The target is a superfamily II DNA and RNA helicase from Vibrio.

Target sequence: MHFQNLNNSNTLSLTPSAYQPCNLERLAKASSARKWILFTAQTHLPELKDLQTYSVDCEKIIQLKPSNKSNEMEVVIKAITSGNASAVVASGNIDAVAQKQLQQLGKDHDCDVFFSTSNTQYLH

Starting minibinder sequence: QSEEEEEIEFWRENLRSLLEQREEAKRNGQPFRKTIAADAFFLPKEKSPEIRALWRAMMAVLEEIRQ

Co-folded model of the target and the binder:
């Protein structure tokens, strides 16, 4: 009963770069399409064992190197509108208003958009 | 010109890199997760036929994997 009071006392729920199970399930669903899962350069890929545990098709994953001409938000817009992605994962460094706008753009393009945490705090 | 030649080499290097990553994944028995320059991944709409052909070659490597 009280293991929830202790099991996360190590603040593991705040682990940097850790992907929540619900996000891994969404990535797995996205990976079943014939489209890519694009990670921006500013993100960290999930560990291979986590991807395999949630049955994410790892062959669908592409991480983009930094652009010399486009910032992360511009790269995300290109990824969403390309028609080549079923999911885009970007960093939480993009501000909250822009994050909401990009998620709506993703809905319009059948592309699920995620913002990963780059520190011990979570993304919303 | 010289600027176009540098762009063509950028695309050649990205294609070479992608092929090398594929071979590394095969040697290691690992899933082929790729790293590609953002500027090379998206369609180069206003580029020469040579650059577009290199882009198509990169996409063909990716499609071969998705089969």
């Amino acid at each position: 009963m009280h293991f929830q009071n202790l099991n996360n006392s190590n603040t593991l729920s705040l682990t940097p770069s850790a992907y929540q199970p619900c996000n891994l399930e969404r990535l797995a669903k996205a990976s079943s399409a014939r489209k890519w899962i694009l990670f921006t350069a500013q993100t960290h890929l999930p560990e291979l064992k986590d991807l395999q545990t949630y049955s994410v098709d790892c062959e669908k994953i592409i991480q983009l190197k930094p652009s010399n001409k486009s910032n992360e938000m511009e790269v995300v817009i290109k990824a969403i509108t390309s028609g080549n992605a079923s999911a885009v994962v970007a960093s939480g460094n993009i501000d909250a208003v822009a994050q909401k706008q990009l998620q709506q753009l993703g809905k319009d393009h059948d592309c699920d958009v995620f913002f990963s945490t780059s520190n011990t705090q979570y993304l919303h | 010109q010289s600027e176009e030649e540098e762009e063509i080499e950028f695309w050649r290097e990205n294609l070479r890199s992608l092929l090398e990553q594929r071979e590394e994944a095969k040697r290691n028995g690992q899933p082929f997760r790729k790293t590609i320059a953002a500027d090379a991944f998206f369609l180069p709409k206003e580029k020469s036929p040579e650059i577009r052909a290199l882009w198509r070659a990169m996409m063909a490597v990716l499609e071969e994997i998705r089969q």

All structures and binding effects described here are computed predictions, and none has been measured.

## Variant 1

Q: What follows from changing phenylalanine 41 to leucine in a binder loop?

A: Predicted affinity decreases sharply. Phe41 rests against the target's Trp36, Leu38, Ile62 and Leu64, whereas leucine reaches only Leu38. Nearby binder residues also lose hydrogen bonds to the target backbone. Leucine is probably too small to span this hydrophobic patch.

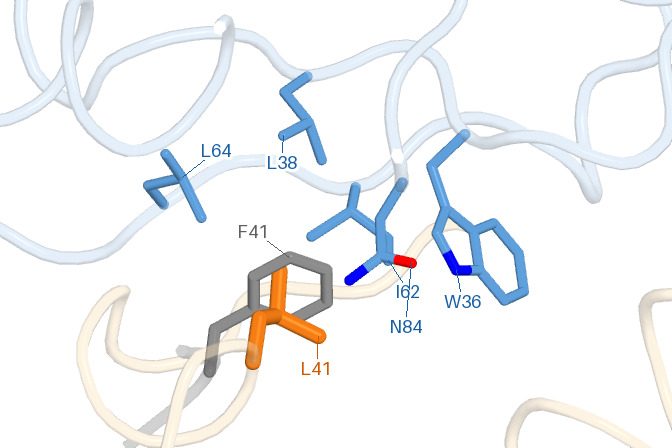
Phenylalanine 41 (gray) to leucine (orange), with target residues Trp36, Leu38, Ile62 and Leu64 in blue. In every panel, a dashed line is a polar contact in that particular model; a bond that most other predictions lack is treated as absent in the text.

## Variant 2

Q: How does phenylalanine 41 to histidine fare at the same binder position?

A: It ranks far lower than the incumbent, still the starting design. His41 cannot be placed reliably, so its contacts offer no explanation. Taken with leucine, the result suggests that the patch needs a side chain both large and nonpolar.

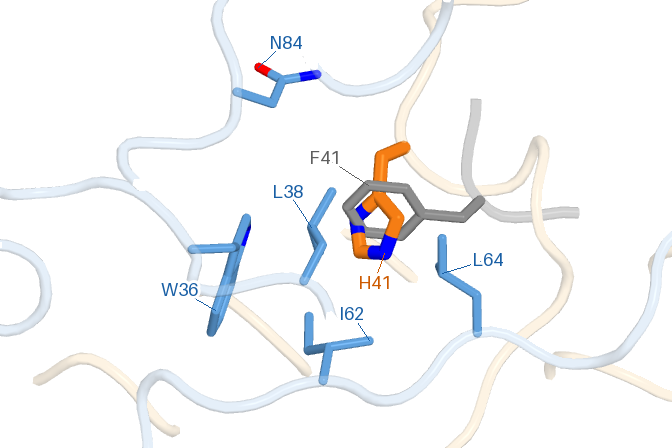
Phenylalanine 41 to histidine, with target Trp36, Leu38, Ile62 and Leu64.

## Variant 3

Q: What is the effect of alanine 38 to glutamine in this binder loop?

A: The variant is expected to be a weaker binder. Gln38 adds contact with target Leu64 and hydrogen bonds to Ser67 and Ser70, but the backbone bond to target Lys65 disappears, as does binder Asp39's bond to target Asn68. The longer side chain may displace the loop.

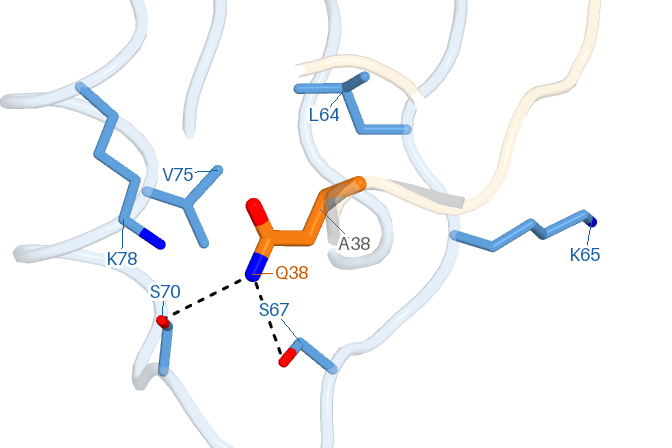
Alanine 38 to glutamine, with target Leu64, Lys65, Ser67 and Ser70.

## Variant 4

Q: Does glutamine 30 to arginine, in the loop before the binder's strand, make a difference?

A: The ranking is about the same, and the incumbent stays. Either side chain only grazes target Leu48, so the added charge seems to have little to act on.

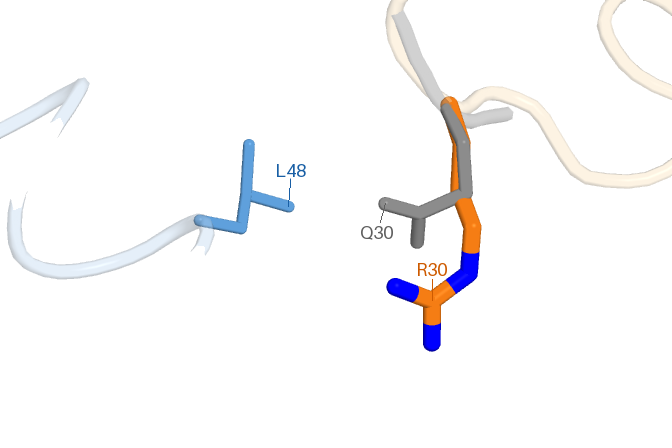
Glutamine 30 to arginine, with target Leu48.

## Variant 5

Q: What happens on changing the binder's loop residue aspartate 39 to tryptophan?

A: The variant comes out far behind in the prediction. Asp39 hydrogen-bonds to target Ser67 and the backbone of Asn68. Tryptophan gives up those bonds to lie against target Lys69, and binder Ala38 loses its backbone bond to target Lys65. Bulk appears to be a poor replacement for this polar anchor.

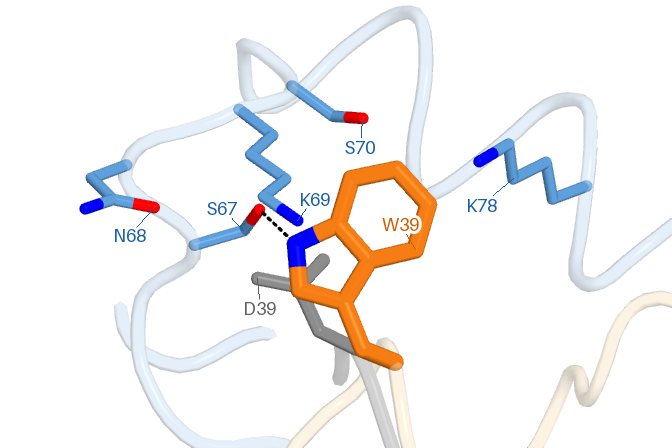
Aspartate 39 to tryptophan, with target Ser67, Asn68 and Lys69.

## Variant 6

Q: Further along the binder loop, how does phenylalanine 42 to leucine compare?

A: It ranks much lower. The ring contacts target Leu38, Leu64, Lys78, Ala79 and Ser82, bridging strand and helix. Leucine keeps only Lys78 and Ala79, and the likely cost is packing lost with nothing gained in return.

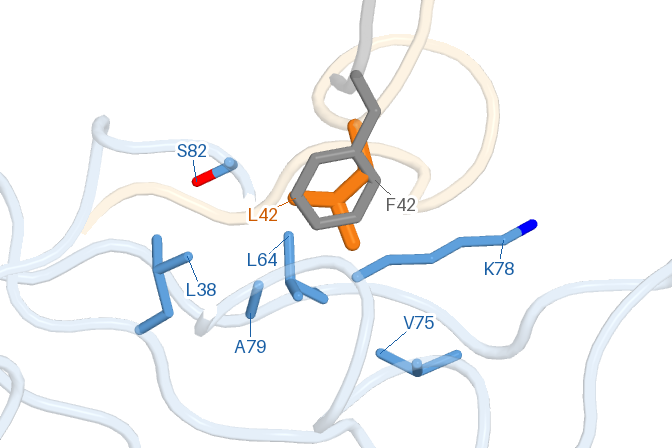
Phenylalanine 42 to leucine, with target Leu38, Leu64, Lys78, Ala79 and Ser82.

## Variant 7

Q: And phenylalanine 42 to methionine, which gives the binder a more flexible side chain?

A: A much weaker binder is expected. Met42 touches only target Lys78, and backbone bonds from binder Lys34 and Ala38 to target Ile61 and Lys65 are lost. The disturbance seems to spread along the interface, outweighing new contacts made by binder Ala38 and Phe41.

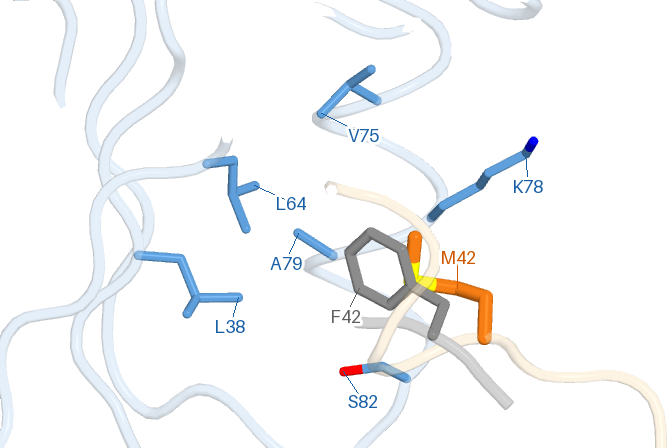
Phenylalanine 42 to methionine, with target Leu38, Leu64, Lys78, Ala79 and Ser82.

## Variant 8

Q: Just before the binder's strand, what does arginine 33 to isoleucine do?

A: Predicted affinity increases, and this variant becomes the incumbent. Arg33 hydrogen-bonds to the backbone of target Pro46 and lies against Leu51, Cys58 and Ile61. Isoleucine retains only Cys58 and Ile61, so the contacts alone do not explain the gain. A compact hydrophobe may suit these nonpolar surroundings better than a flexible, charged side chain.

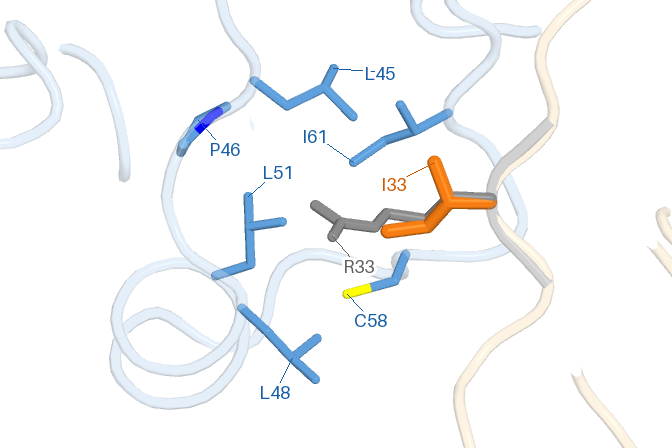
Arginine 33 to isoleucine, with target Pro46, Leu51, Cys58 and Ile61.

## Variant 9

Q: With Ile33 carried forward, how does the binder respond to aspartate 39 to threonine?

A: It comes out behind in the prediction. Threonine only brushes target Ser67 and Lys69, lacking aspartate's hydrogen bonds to Ser67 and Asn68. Binder Ala38 also loses its hold on target Lys65 and Ser67. Polarity alone seems insufficient, so aspartate's reach or charge probably matters.

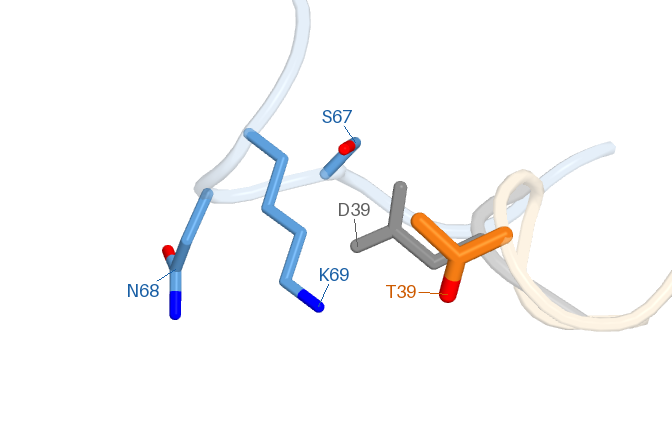
Aspartate 39 to threonine, with target Ser67, Asn68 and Lys69.

## Variant 10

Q: What comes of phenylalanine 32 to methionine, in the loop leading into the binder's strand?

A: Predicted affinity is essentially unchanged, and Phe32 stays. In this incumbent the ring only skims target Cys58 and Glu59, and methionine skims Cys58. Binder Pro31 and Ile33 lose contact with Cys58 while Ile33 gains target Leu45, apparently an even exchange.

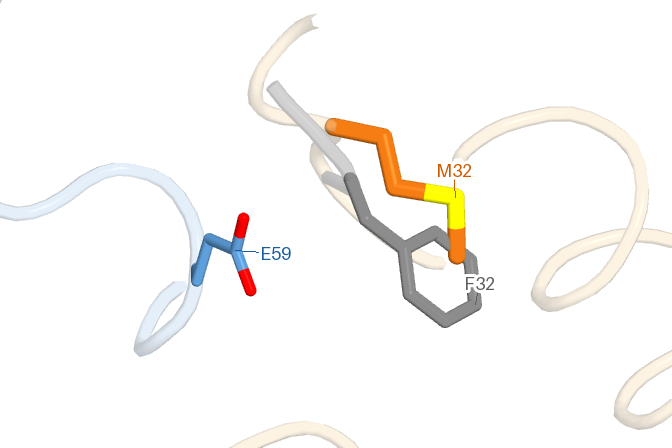
Phenylalanine 32 to methionine, with target Glu59.

## Variant 11

Q: Within the binder's strand, what is the result of isoleucine 36 to glutamine?

A: The variant ranks far lower. Backbone pairing with target Gln63 and Lys65 survives, but side-chain contact with target Ile62 does not. The paired strands appear to need hydrophobic packing as well as hydrogen bonds.

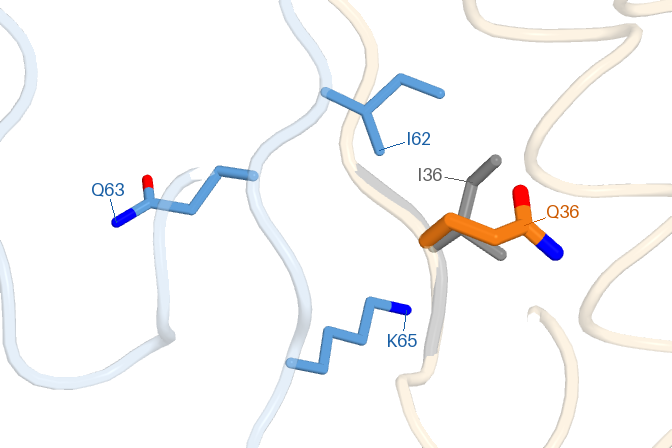
Isoleucine 36 to glutamine, with target Ile62, Gln63 and Lys65.

## Variant 12

Q: How does isoleucine 65 to tyrosine, in the binder's second helix, turn out?

A: It is expected to be a stronger binder and becomes the incumbent. Both side chains lie against target Glu59, and binder Phe32 now settles against that residue too. The larger ring may help close this edge of the interface, though the contact change is modest.

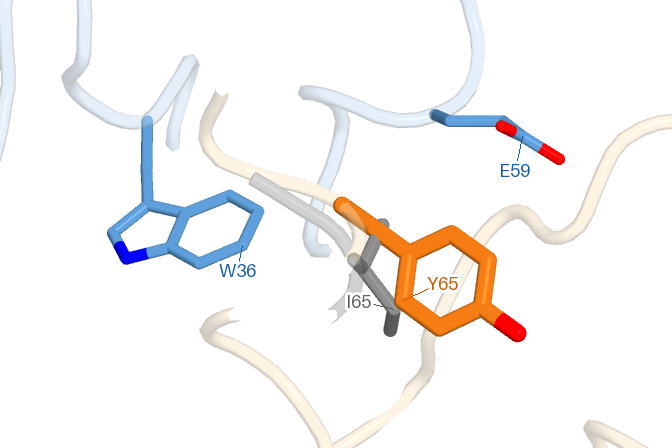
Isoleucine 65 to tyrosine, with target Trp36 and Glu59.

## Variant 13

Q: In a binder now carrying Ile33 and Tyr65, what does phenylalanine 42 to aspartate do?

A: It ranks about level with the incumbent and is not kept. Asp42 gives up target Leu64, Ala79 and Ser82 but forms a salt bridge with Lys78. Target Lys65 loses its backbone bond to binder Ala38 and gains a hydrogen bond from binder Asn14. The new polar contacts plausibly offset the lost packing, a compensation that leucine and methionine lack in the starting design.

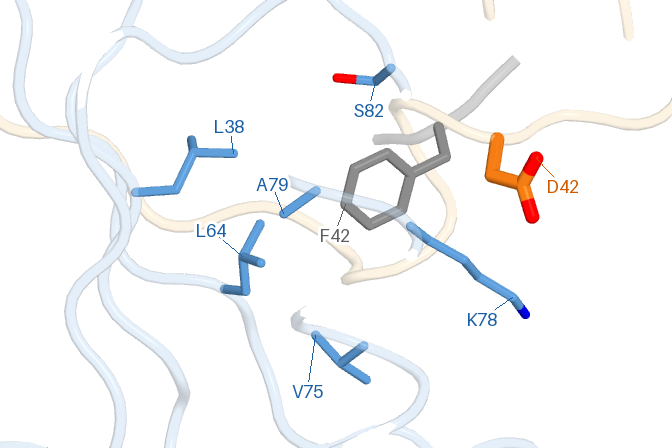
Phenylalanine 42 to aspartate, with target Leu64, Lys78, Ala79 and Ser82.

## Variant 14

Q: At the end of the binder's second helix, how does arginine 66 to tyrosine fare?

A: Predicted affinity decreases. Tyrosine keeps contact with target Arg34, Lys35 and Trp36 and removes a positive charge close to Arg34. However, the hydrogen bonds to target Lys60 and the Arg34 backbone vanish, along with binder Gln67's bond to Arg34. These seem to outweigh both the charge relief and a new salt bridge from binder Lys34 to target Glu59.

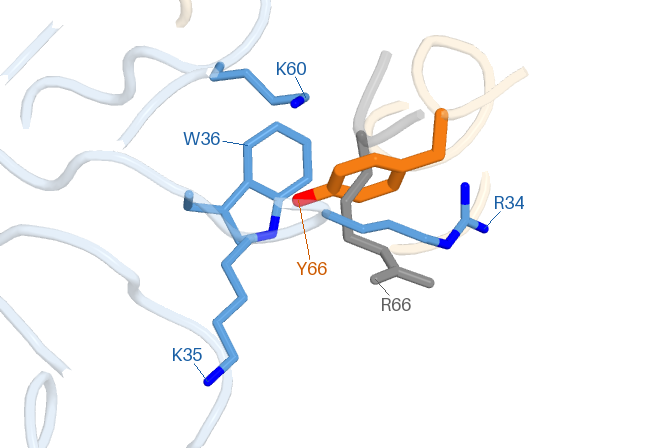
Arginine 66 to tyrosine, with target Arg34, Lys35, Trp36 and Lys60.

## Variant 15

Q: Back in the binder's strand, what about isoleucine 36 to tryptophan?

A: The prediction puts it far behind. Trp36 preserves both the backbone pairing and the contact with target Ile62, but binder Ala38 loses its bond to target Lys65, and binder Phe42 parts from target Leu64. The bulky ring probably pushes the adjoining loop out of place.

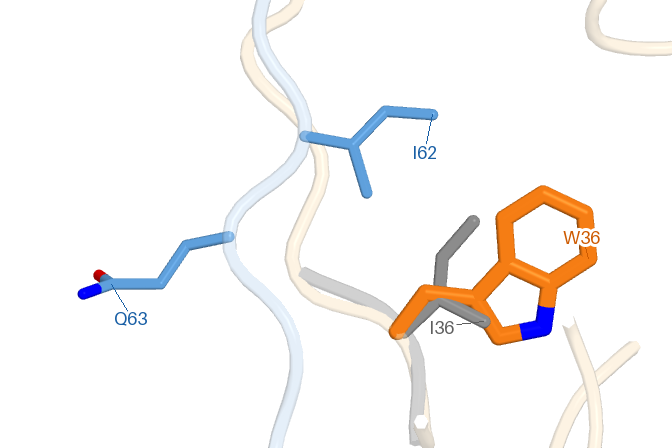
Isoleucine 36 to tryptophan, with target Ile62 and Gln63.

## Variant 16

Q: What does leucine 62 to valine do in the binder's second helix?

A: This substitution ranks lower. Leucine touches target Trp36 and Ile62, while the shorter valine reaches only Trp36. Binder Phe32 and Gln67 also lose contacts. Length seems necessary to cover the hydrophobic patch from this helix.

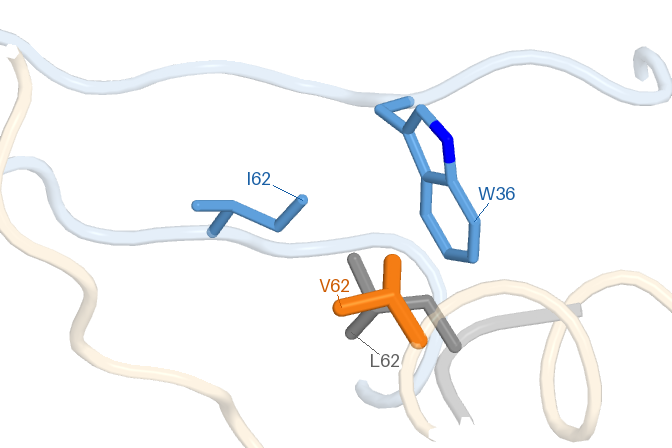
Leucine 62 to valine, with target Trp36 and Ile62.

## Variant 17

Q: How does the binder respond to phenylalanine 32 to glutamate?

A: Predicted affinity decreases steeply. In the incumbent, Phe32 rests against target Glu59 and hydrogen-bonds to it through the backbone. Glu32 hardly meets Glu59, and binder Pro31 separates from target Leu48. Repulsion between the carboxylates is a plausible cause.

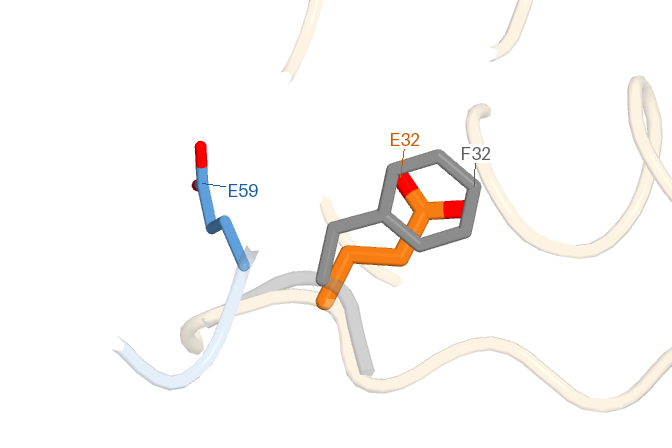
Phenylalanine 32 to glutamate, with target Glu59.

## Variant 18

Q: Where does phenylalanine 32 to tyrosine leave the binder?

A: It comes out about even in the prediction, so the incumbent remains. Tyrosine keeps the packing and backbone hydrogen bond with target Glu59, and its hydroxyl finds no new target partner. Binder Asp39 loses contact with target Lys69 at no evident cost.

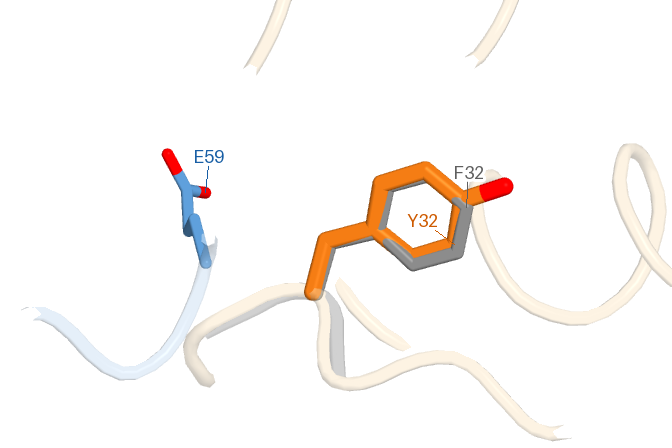
Phenylalanine 32 to tyrosine, with target Glu59.

## Variant 19

Q: What is the effect of phenylalanine 32 to valine in the same binder loop?

A: The variant is expected to be a much weaker binder. Val32 makes no consistent contact with the target, and its neighbours Pro31 and Ile33 lose target Leu48 and Cys58, respectively. Since methionine and tyrosine are tolerated, valine's short, branched shape may be what unsettles the loop.

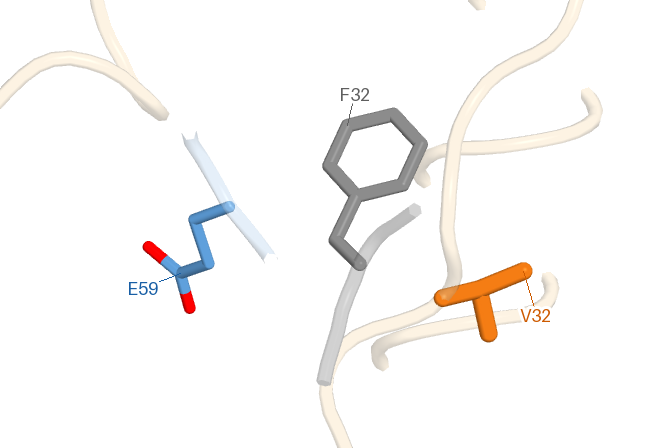
Phenylalanine 32 to valine, with target Glu59.

## What the predictions favor

The best design is variant 12, which combines arginine 33 to isoleucine with isoleucine 65 to tyrosine. It ranks far higher than the start, and its interface is predicted with confidence.

Final sequence: QSEEEEEIEFWRENLRSLLEQREEAKRNGQPFIKTIAADAFFLPKEKSPEIRALWRAMMAVLEEYRQ

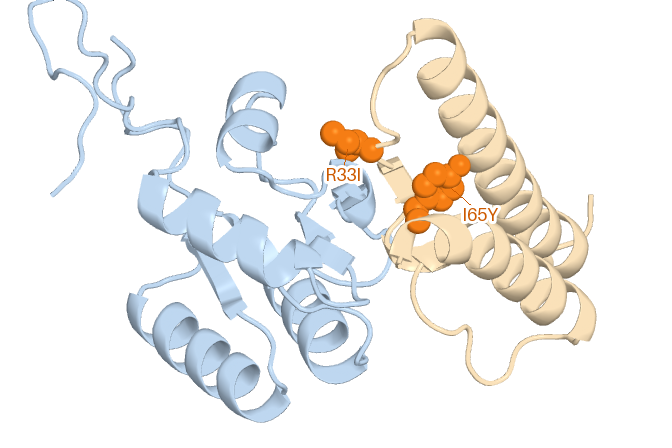
The final complex, with the target pale blue, the binder pale orange and the substituted Ile33 and Tyr65 as orange spheres.

The predictions favor a binder that pairs its backbone, through Lys34, Ile36 and Ala38, with the target strand from Ile61 to Lys65, and covers the hydrophobic patch of target Trp36, Leu38, Ile62 and Leu64. In the binder, that means a large nonpolar ring at 41, a medium-sized hydrophobe at 36 and leucine's reach at 62.

Around this core, they favor a small residue at binder position 38, aspartate at 39 and arginine at 66, all of which preserve hydrogen bonds to the target backbone. Position 42 accepts either phenylalanine for broad packing or aspartate paired with target Lys78. Isoleucine is preferred at binder position 33 and tyrosine at 65, while 32 tolerates an aromatic ring or methionine.

The substitutions to avoid are smaller hydrophobes at binder positions 41, 42 and 62, polar residues at 36 and 41, added bulk at 36, 38 and 39, and an acidic or short branched residue at 32. Several of these also cost neighbouring residues their modelled contacts, so a side chain is best judged by what it preserves along the interface as well as by what it touches.